# Substitutions in a minibinder against the YprB ribonuclease H-like domain

The target was a bacterial YprB ribonuclease H-like domain-containing protein, possibly a single domain of a larger chain. Its site was formed mostly by helices and loops, and the binder was a 75-residue minibinder.

Target sequence: MEAYLDIETTGLSPYQSELTVIGIHLVNGDSIPGLIQLVGKECTAENVMASLAGTDILYTYNGKGFDLPFIHRKLGIDLSRHFNHRDLMFDCWDKNLKGGLKKVECQLGISRELTEVNGYIAVQLWWSYINNFDTRALKTLLAYNREDVVNLKTLKDMLLNNCTY

Starting binder sequence: DDDDEEEYTRKEIKEFLKMAKEQLKDLKDEDGDIADKWKKDTKEIIKSAEYLLDNSDDDIIPVPAGAIFIKEFNQ

The target site included a hydrophobic patch at M89, F90 and W93, a loop from T10 to S17, the stretch from N62 to R73, and a helix bearing Y120. Every effect on binding described here came from a computed assessment of the interface rather than an experiment, and the structures were computed too. Each mutant was compared with the parent sequence, meaning the best design at that point. Residues belong to the binder unless marked as the target's.

## E15→R + K37→L + I70→L

Predicted binding was reduced by E15→R + K37→L + I70→L. In the first helix, E15 had formed a salt bridge with target K98, and arginine put a positive charge beside that lysine instead. In the second helix, leucine could not keep the hydrogen bond from K37 to target Q16. Position 70 retained its backbone bond to target N62, so the lost polar side-chain contacts seemed the likelier cause.

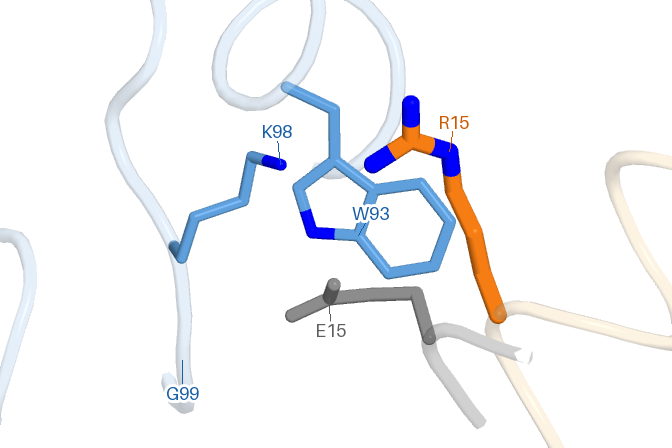
E15→R is shown near target W93, K98 and G99, with the old side chain gray, the new one orange and target residues blue. Only one of the repeated predictions is pictured each time, with dashes for its possible hydrogen bonds; some don't hold up in repeat predictions, and the text doesn't count them.

## E7→W + Y8→D + M19→H

The E7→W + Y8→D + M19→H mutant came out far behind in the prediction. In the parent sequence, strand residues E7 and Y8 had hydrogen-bonded to target K64, while M19 lay against target M89 and G99. The mutant could not be placed reliably on the target, leaving no new contacts to interpret.

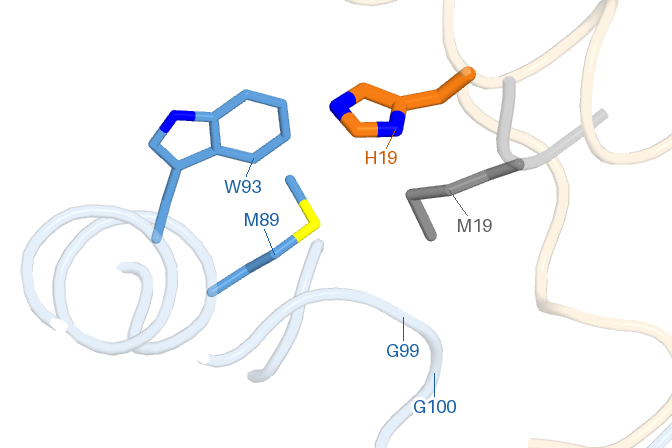
M19→H is shown with target M89, W93, G99 and G100.

## E12→D + K40→E + D41→R

With E12→D + K40→E + D41→R, the binder was predicted to bind more weakly. E12 had rested against target F90 and W93, but the shorter aspartate reached only the tryptophan. Position 40 lost a glancing contact with target Q16. R41 stayed on target L12 and added target S13, so the contacts did not single out a cause.

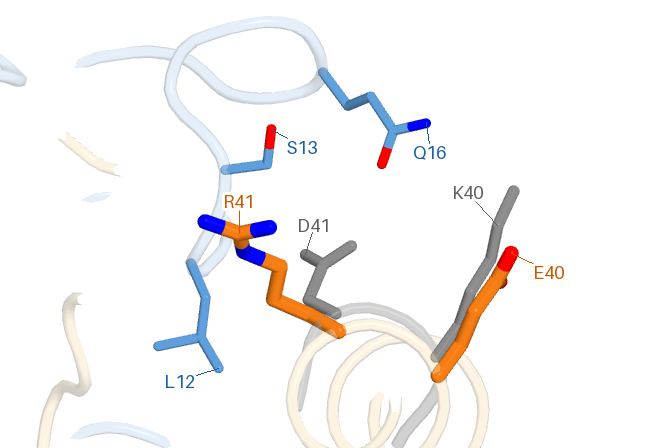
D41→R and K40→E appear beside target L12, S13 and Q16.

## Y8→R + A35→P + Q75→M

Y8→R + A35→P + Q75→M reduced predicted binding. Arginine preserved the hydrogen bond to the backbone of target K64, but not the ring's packing against target K64 and F90. P35 still touched target Y120, although proline tends to strain a helix. The terminal residue only grazed the target before and after.

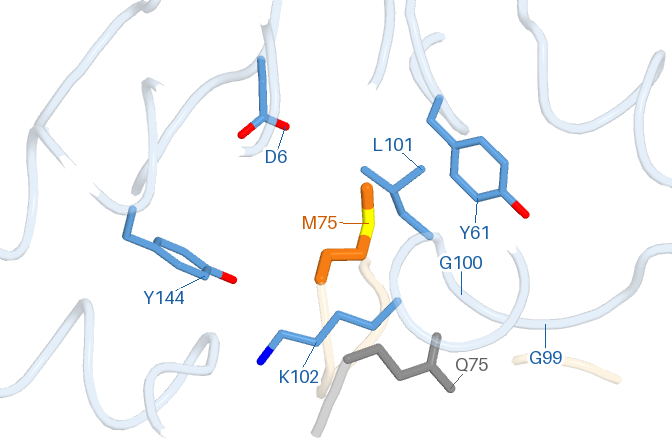
Q75→M is drawn among target residues including D6, L101, K102 and Y144.

## E15→D + D31→L + A65→L

The prediction put E15→D + D31→L + A65→L behind the parent sequence. Aspartate kept the charge at position 15 but lost the salt bridge to target K98, probably for lack of reach. L31 gained a backbone bond to target Y120, and L65 settled against target P69, H72 and R73. These gains apparently did not offset the losses, which included the contacts of E12 and F16 with target W93.

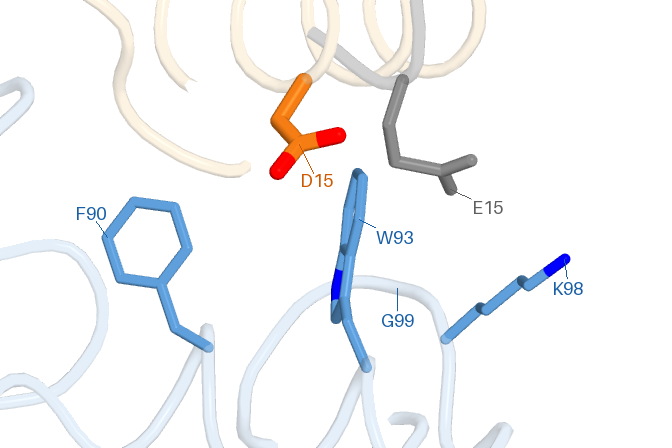
E15→D is shown with target F90, W93, K98 and G99.

## W38→F + D41→E + G66→R

Predicted binding was improved by W38→F + D41→E + G66→R, and this mutant became the parent sequence. The smaller ring at position 38 still met target Y120 and V123. Glutamate, one carbon longer than aspartate, added hydrogen bonds to the backbone of target L12 and S13. In the loop, R66 lay against target Y15, where glycine had made no lasting contact. A carboxylate suits exposed backbone amides, making E41 a plausible contributor, but it was not tested alone.

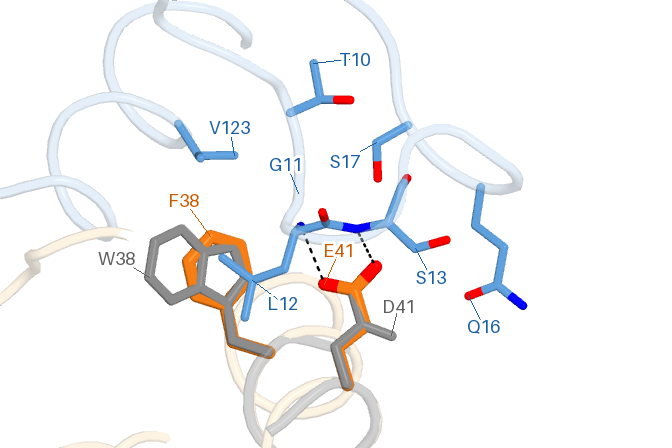
W38→F and D41→E appear with target residues including G11, L12, S13 and V123.

## E6→I + E41→R + F73→V

The E6→I + E41→R + F73→V mutant was predicted to bind much more weakly. R41 lost the backbone bonds to target L12 and S13, and nearby K37 let go of target Q16 and S17. F73 had nestled against target L12, G119 and Y120, whereas valine, perhaps too small, made no stable contact. Position 6 touched target K64 either way.

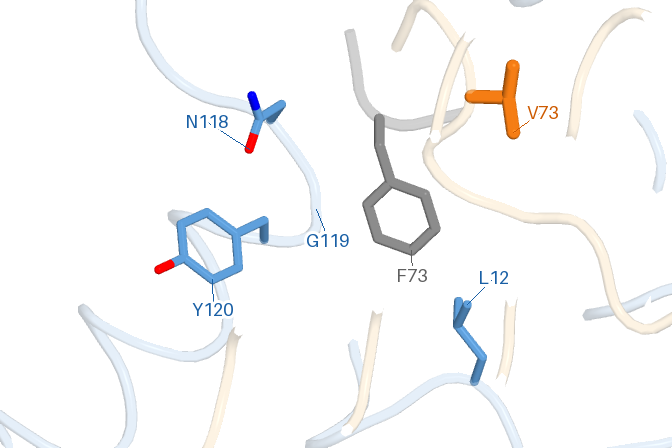
F73→V is shown with target L12, N118, G119 and Y120.

## E7→L + Y8→F + E30→D

E7→L + Y8→F + E30→D came out behind in the prediction. L7 kept the backbone bond to target K64, and F8 stayed against that lysine while adding target F90. The visible losses were at target Y120, which the shorter D30 scarcely reached and L27 no longer touched. These small changes did not clearly explain the result.

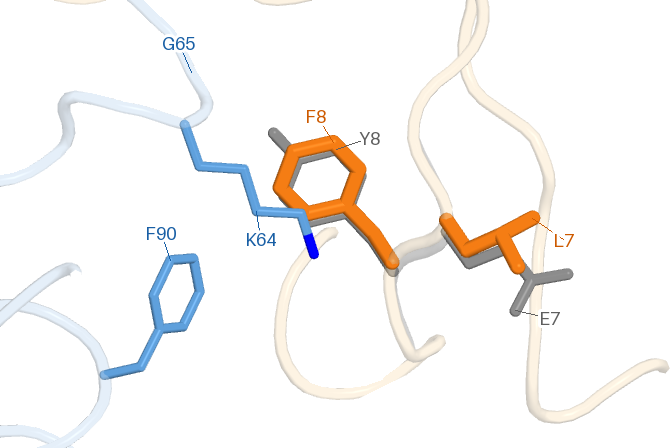
Y8→F and E7→L are drawn beside target K64, G65 and F90.

## F16→Y + I70→Y + F73→I

With F16→Y + I70→Y + F73→I, the binder was predicted to bind more tightly, and all three substitutions were carried forward. Y16 kept the ring contacts with target M89 and W93, added target F90 and hydrogen-bonded to target N62. Tyrosine plausibly suited this hydrophobic patch with its polar edge. I73 remained against target Y120, its backbone bond moving from target N118 to G119, while Y70 retained the backbone bond to target N62. The gain could not be assigned to any one change.

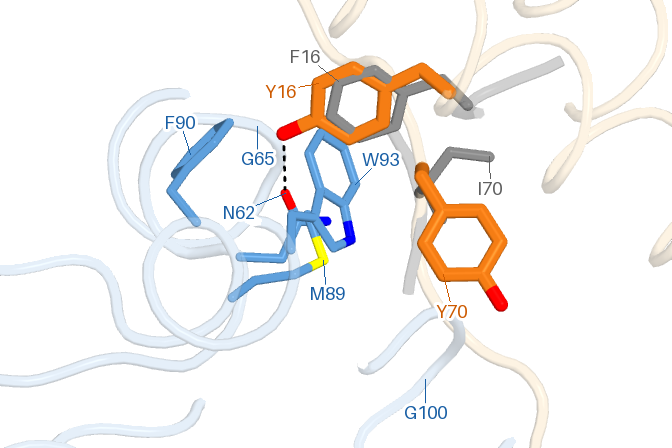
F16→Y and I70→Y appear with target residues including N62, M89, F90 and W93.

## Y8→F

On its own, Y8→F reduced predicted binding. The ring still leaned on target K64, but the hydrogen bond to that residue's backbone disappeared, and I68 lost contact with target F66. Since only a hydroxyl had been removed, its bond probably helped anchor the strand.

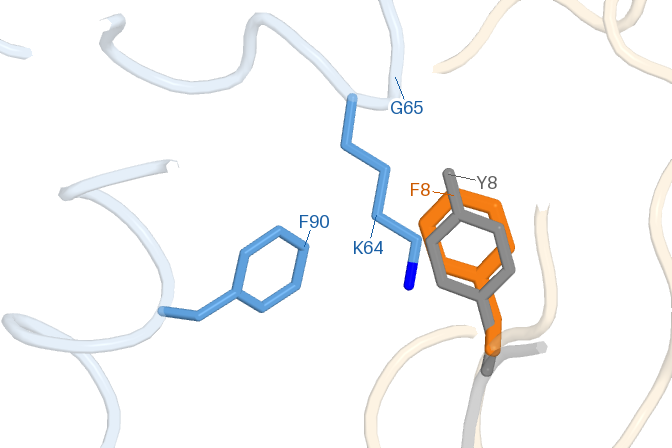
Y8→F is shown with target K64, G65 and F90.

## E12→F + K37→N + R66→I

Predicted binding was greatly reduced by E12→F + K37→N + R66→I. F12 added a contact with target M89, but the binder shifted and Y16 lost its hold on target N62, M89 and F90, suggesting that the rings competed for space. The shorter N37 gave up the hydrogen bonds to target Q16 and S17. Position 66 moved from target H72 to P69.

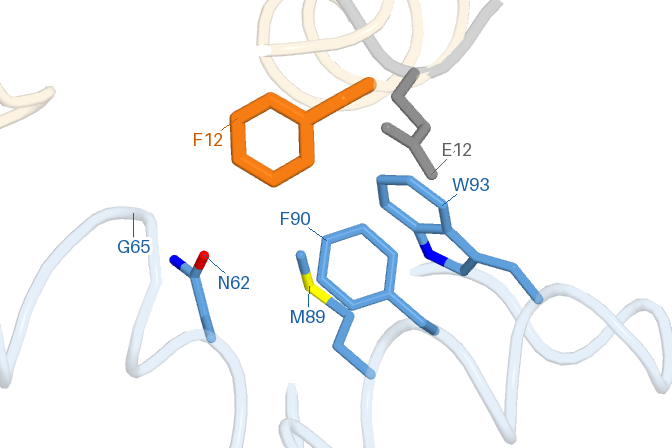
E12→F is drawn with target N62, G65, M89, F90 and W93.

## E12→F + K37→Q + R66→L

E12→F + K37→Q + R66→L fell far behind in the prediction. Again F12 spread onto target M89, and Y16 lost target M89 and F90. Q37 bonded to the backbone of target T10 in place of target Q16 and S17, while L66 touched target P14, Y15 and R73. The repetition supported crowding by F12, although both mutants also lacked K37 and R66.

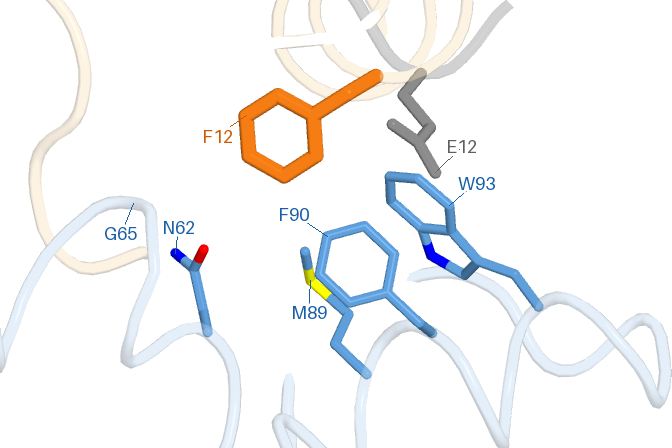
E12→F in this mutant appears beside target N62, G65, M89, F90 and W93.

## K37→E + E41→D + I73→F

The K37→E + E41→D + I73→F mutant was predicted to bind far more weakly. Reversing the charge at position 37 removed its bonds to target Q16 and S17. D41 kept the bond to target S13 but lost those to target L12 and S17. F73 made no lasting contact, unlike isoleucine, although phenylalanine had fitted there earlier, so its fit probably depended on the surrounding residues.

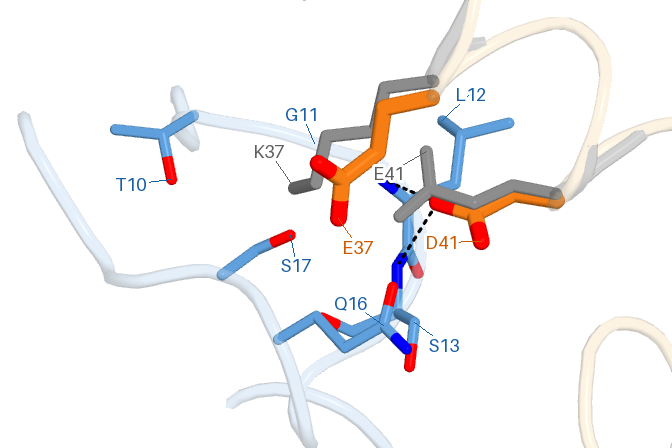
E41→D and K37→E are shown with target T10, G11, L12, S13, Q16 and S17.

## E6→T + Y8→L + K40→R

E6→T + Y8→L + K40→R left predicted binding reduced. L8 touched target F90 but gave up both the packing and the hydrogen bond at target K64. T6 moved against that lysine, apparently without compensating, and position 40 still only brushed target Q16.

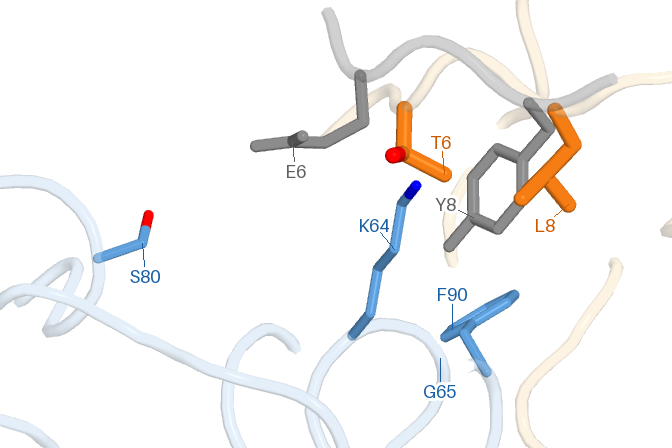
Y8→L and E6→T appear with target K64, G65, S80 and F90.

## F69→L

F69→L came out ahead in the prediction and joined the parent sequence. Both residues made the same backbone-to-backbone hydrogen bond with target G65. Elsewhere, Y16 lost its packing against target N62, and E72 its bond to target K102. The gain belonged to this substitution, but the contacts did not explain it.

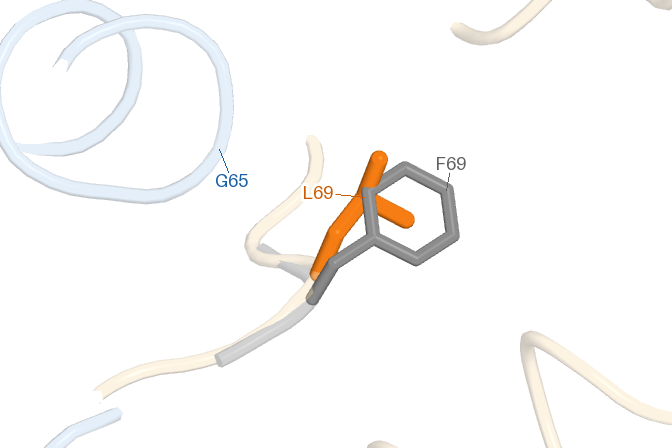
F69→L is drawn beside target G65.

## E6→R + E12→K + K40→S

Predicted binding was sharply reduced by E6→R + E12→K + K40→S. Previously, E6 had sat near the like-charged target D78, E12 against target F90 and W93, and K40 at the fringe of target Q16. No dependable bound structure emerged for the mutant. Repulsion between the new positive charges and target K64 or K98 was one possible cause.

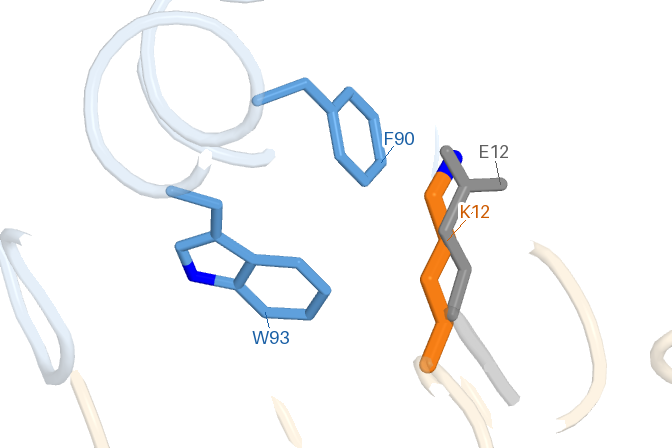
E12→K is shown with target F90 and W93.

## W38→F + D41→E + G66→R + F16→Y + I70→Y + F73→I + F69→L

The best design carried these seven substitutions and was predicted to bind far more tightly than the starting binder, with a confidently modelled interface.

Final binder sequence: DDDDEEEYTRKEIKEYLKMAKEQLKDLKDEDGDIADKFKKETKEIIKSAEYLLDNSDDDIIPVPARAILYKEINQ

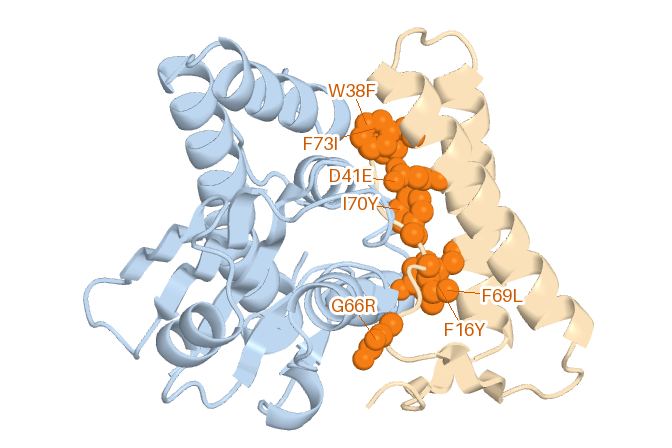
The whole final complex is shown with the target pale blue, the binder pale orange and the side chains that differ from the start as orange spheres.

On the strand and first helix, the predictions favored tyrosines able to both pack and hydrogen-bond: Y8 at target K64, and Y16 between target N62 and the hydrophobic patch. Glutamate was favored at position 12, against target F90 and W93, and at position 15, opposite target K98.

On the second helix, they favored the long, charged K37 and E41 for bonding to the target's T10–S17 loop, with hydrophobic I34 and F38 against target Y120 and V123. The C-terminal loop did best with R66, L69, Y70 and I73. It lay along the target through backbone bonds, supported by hydrophobic I68 and a salt bridge from K71 to target D6.

Only the preferences for Y8 and L69 were isolated by single substitutions. With that limit, the predictions argued against replacing Y8 or K37, shortening the glutamates at positions 12, 15 and 41 or reversing their charge, and placing a bulky ring at position 12 beside Y16.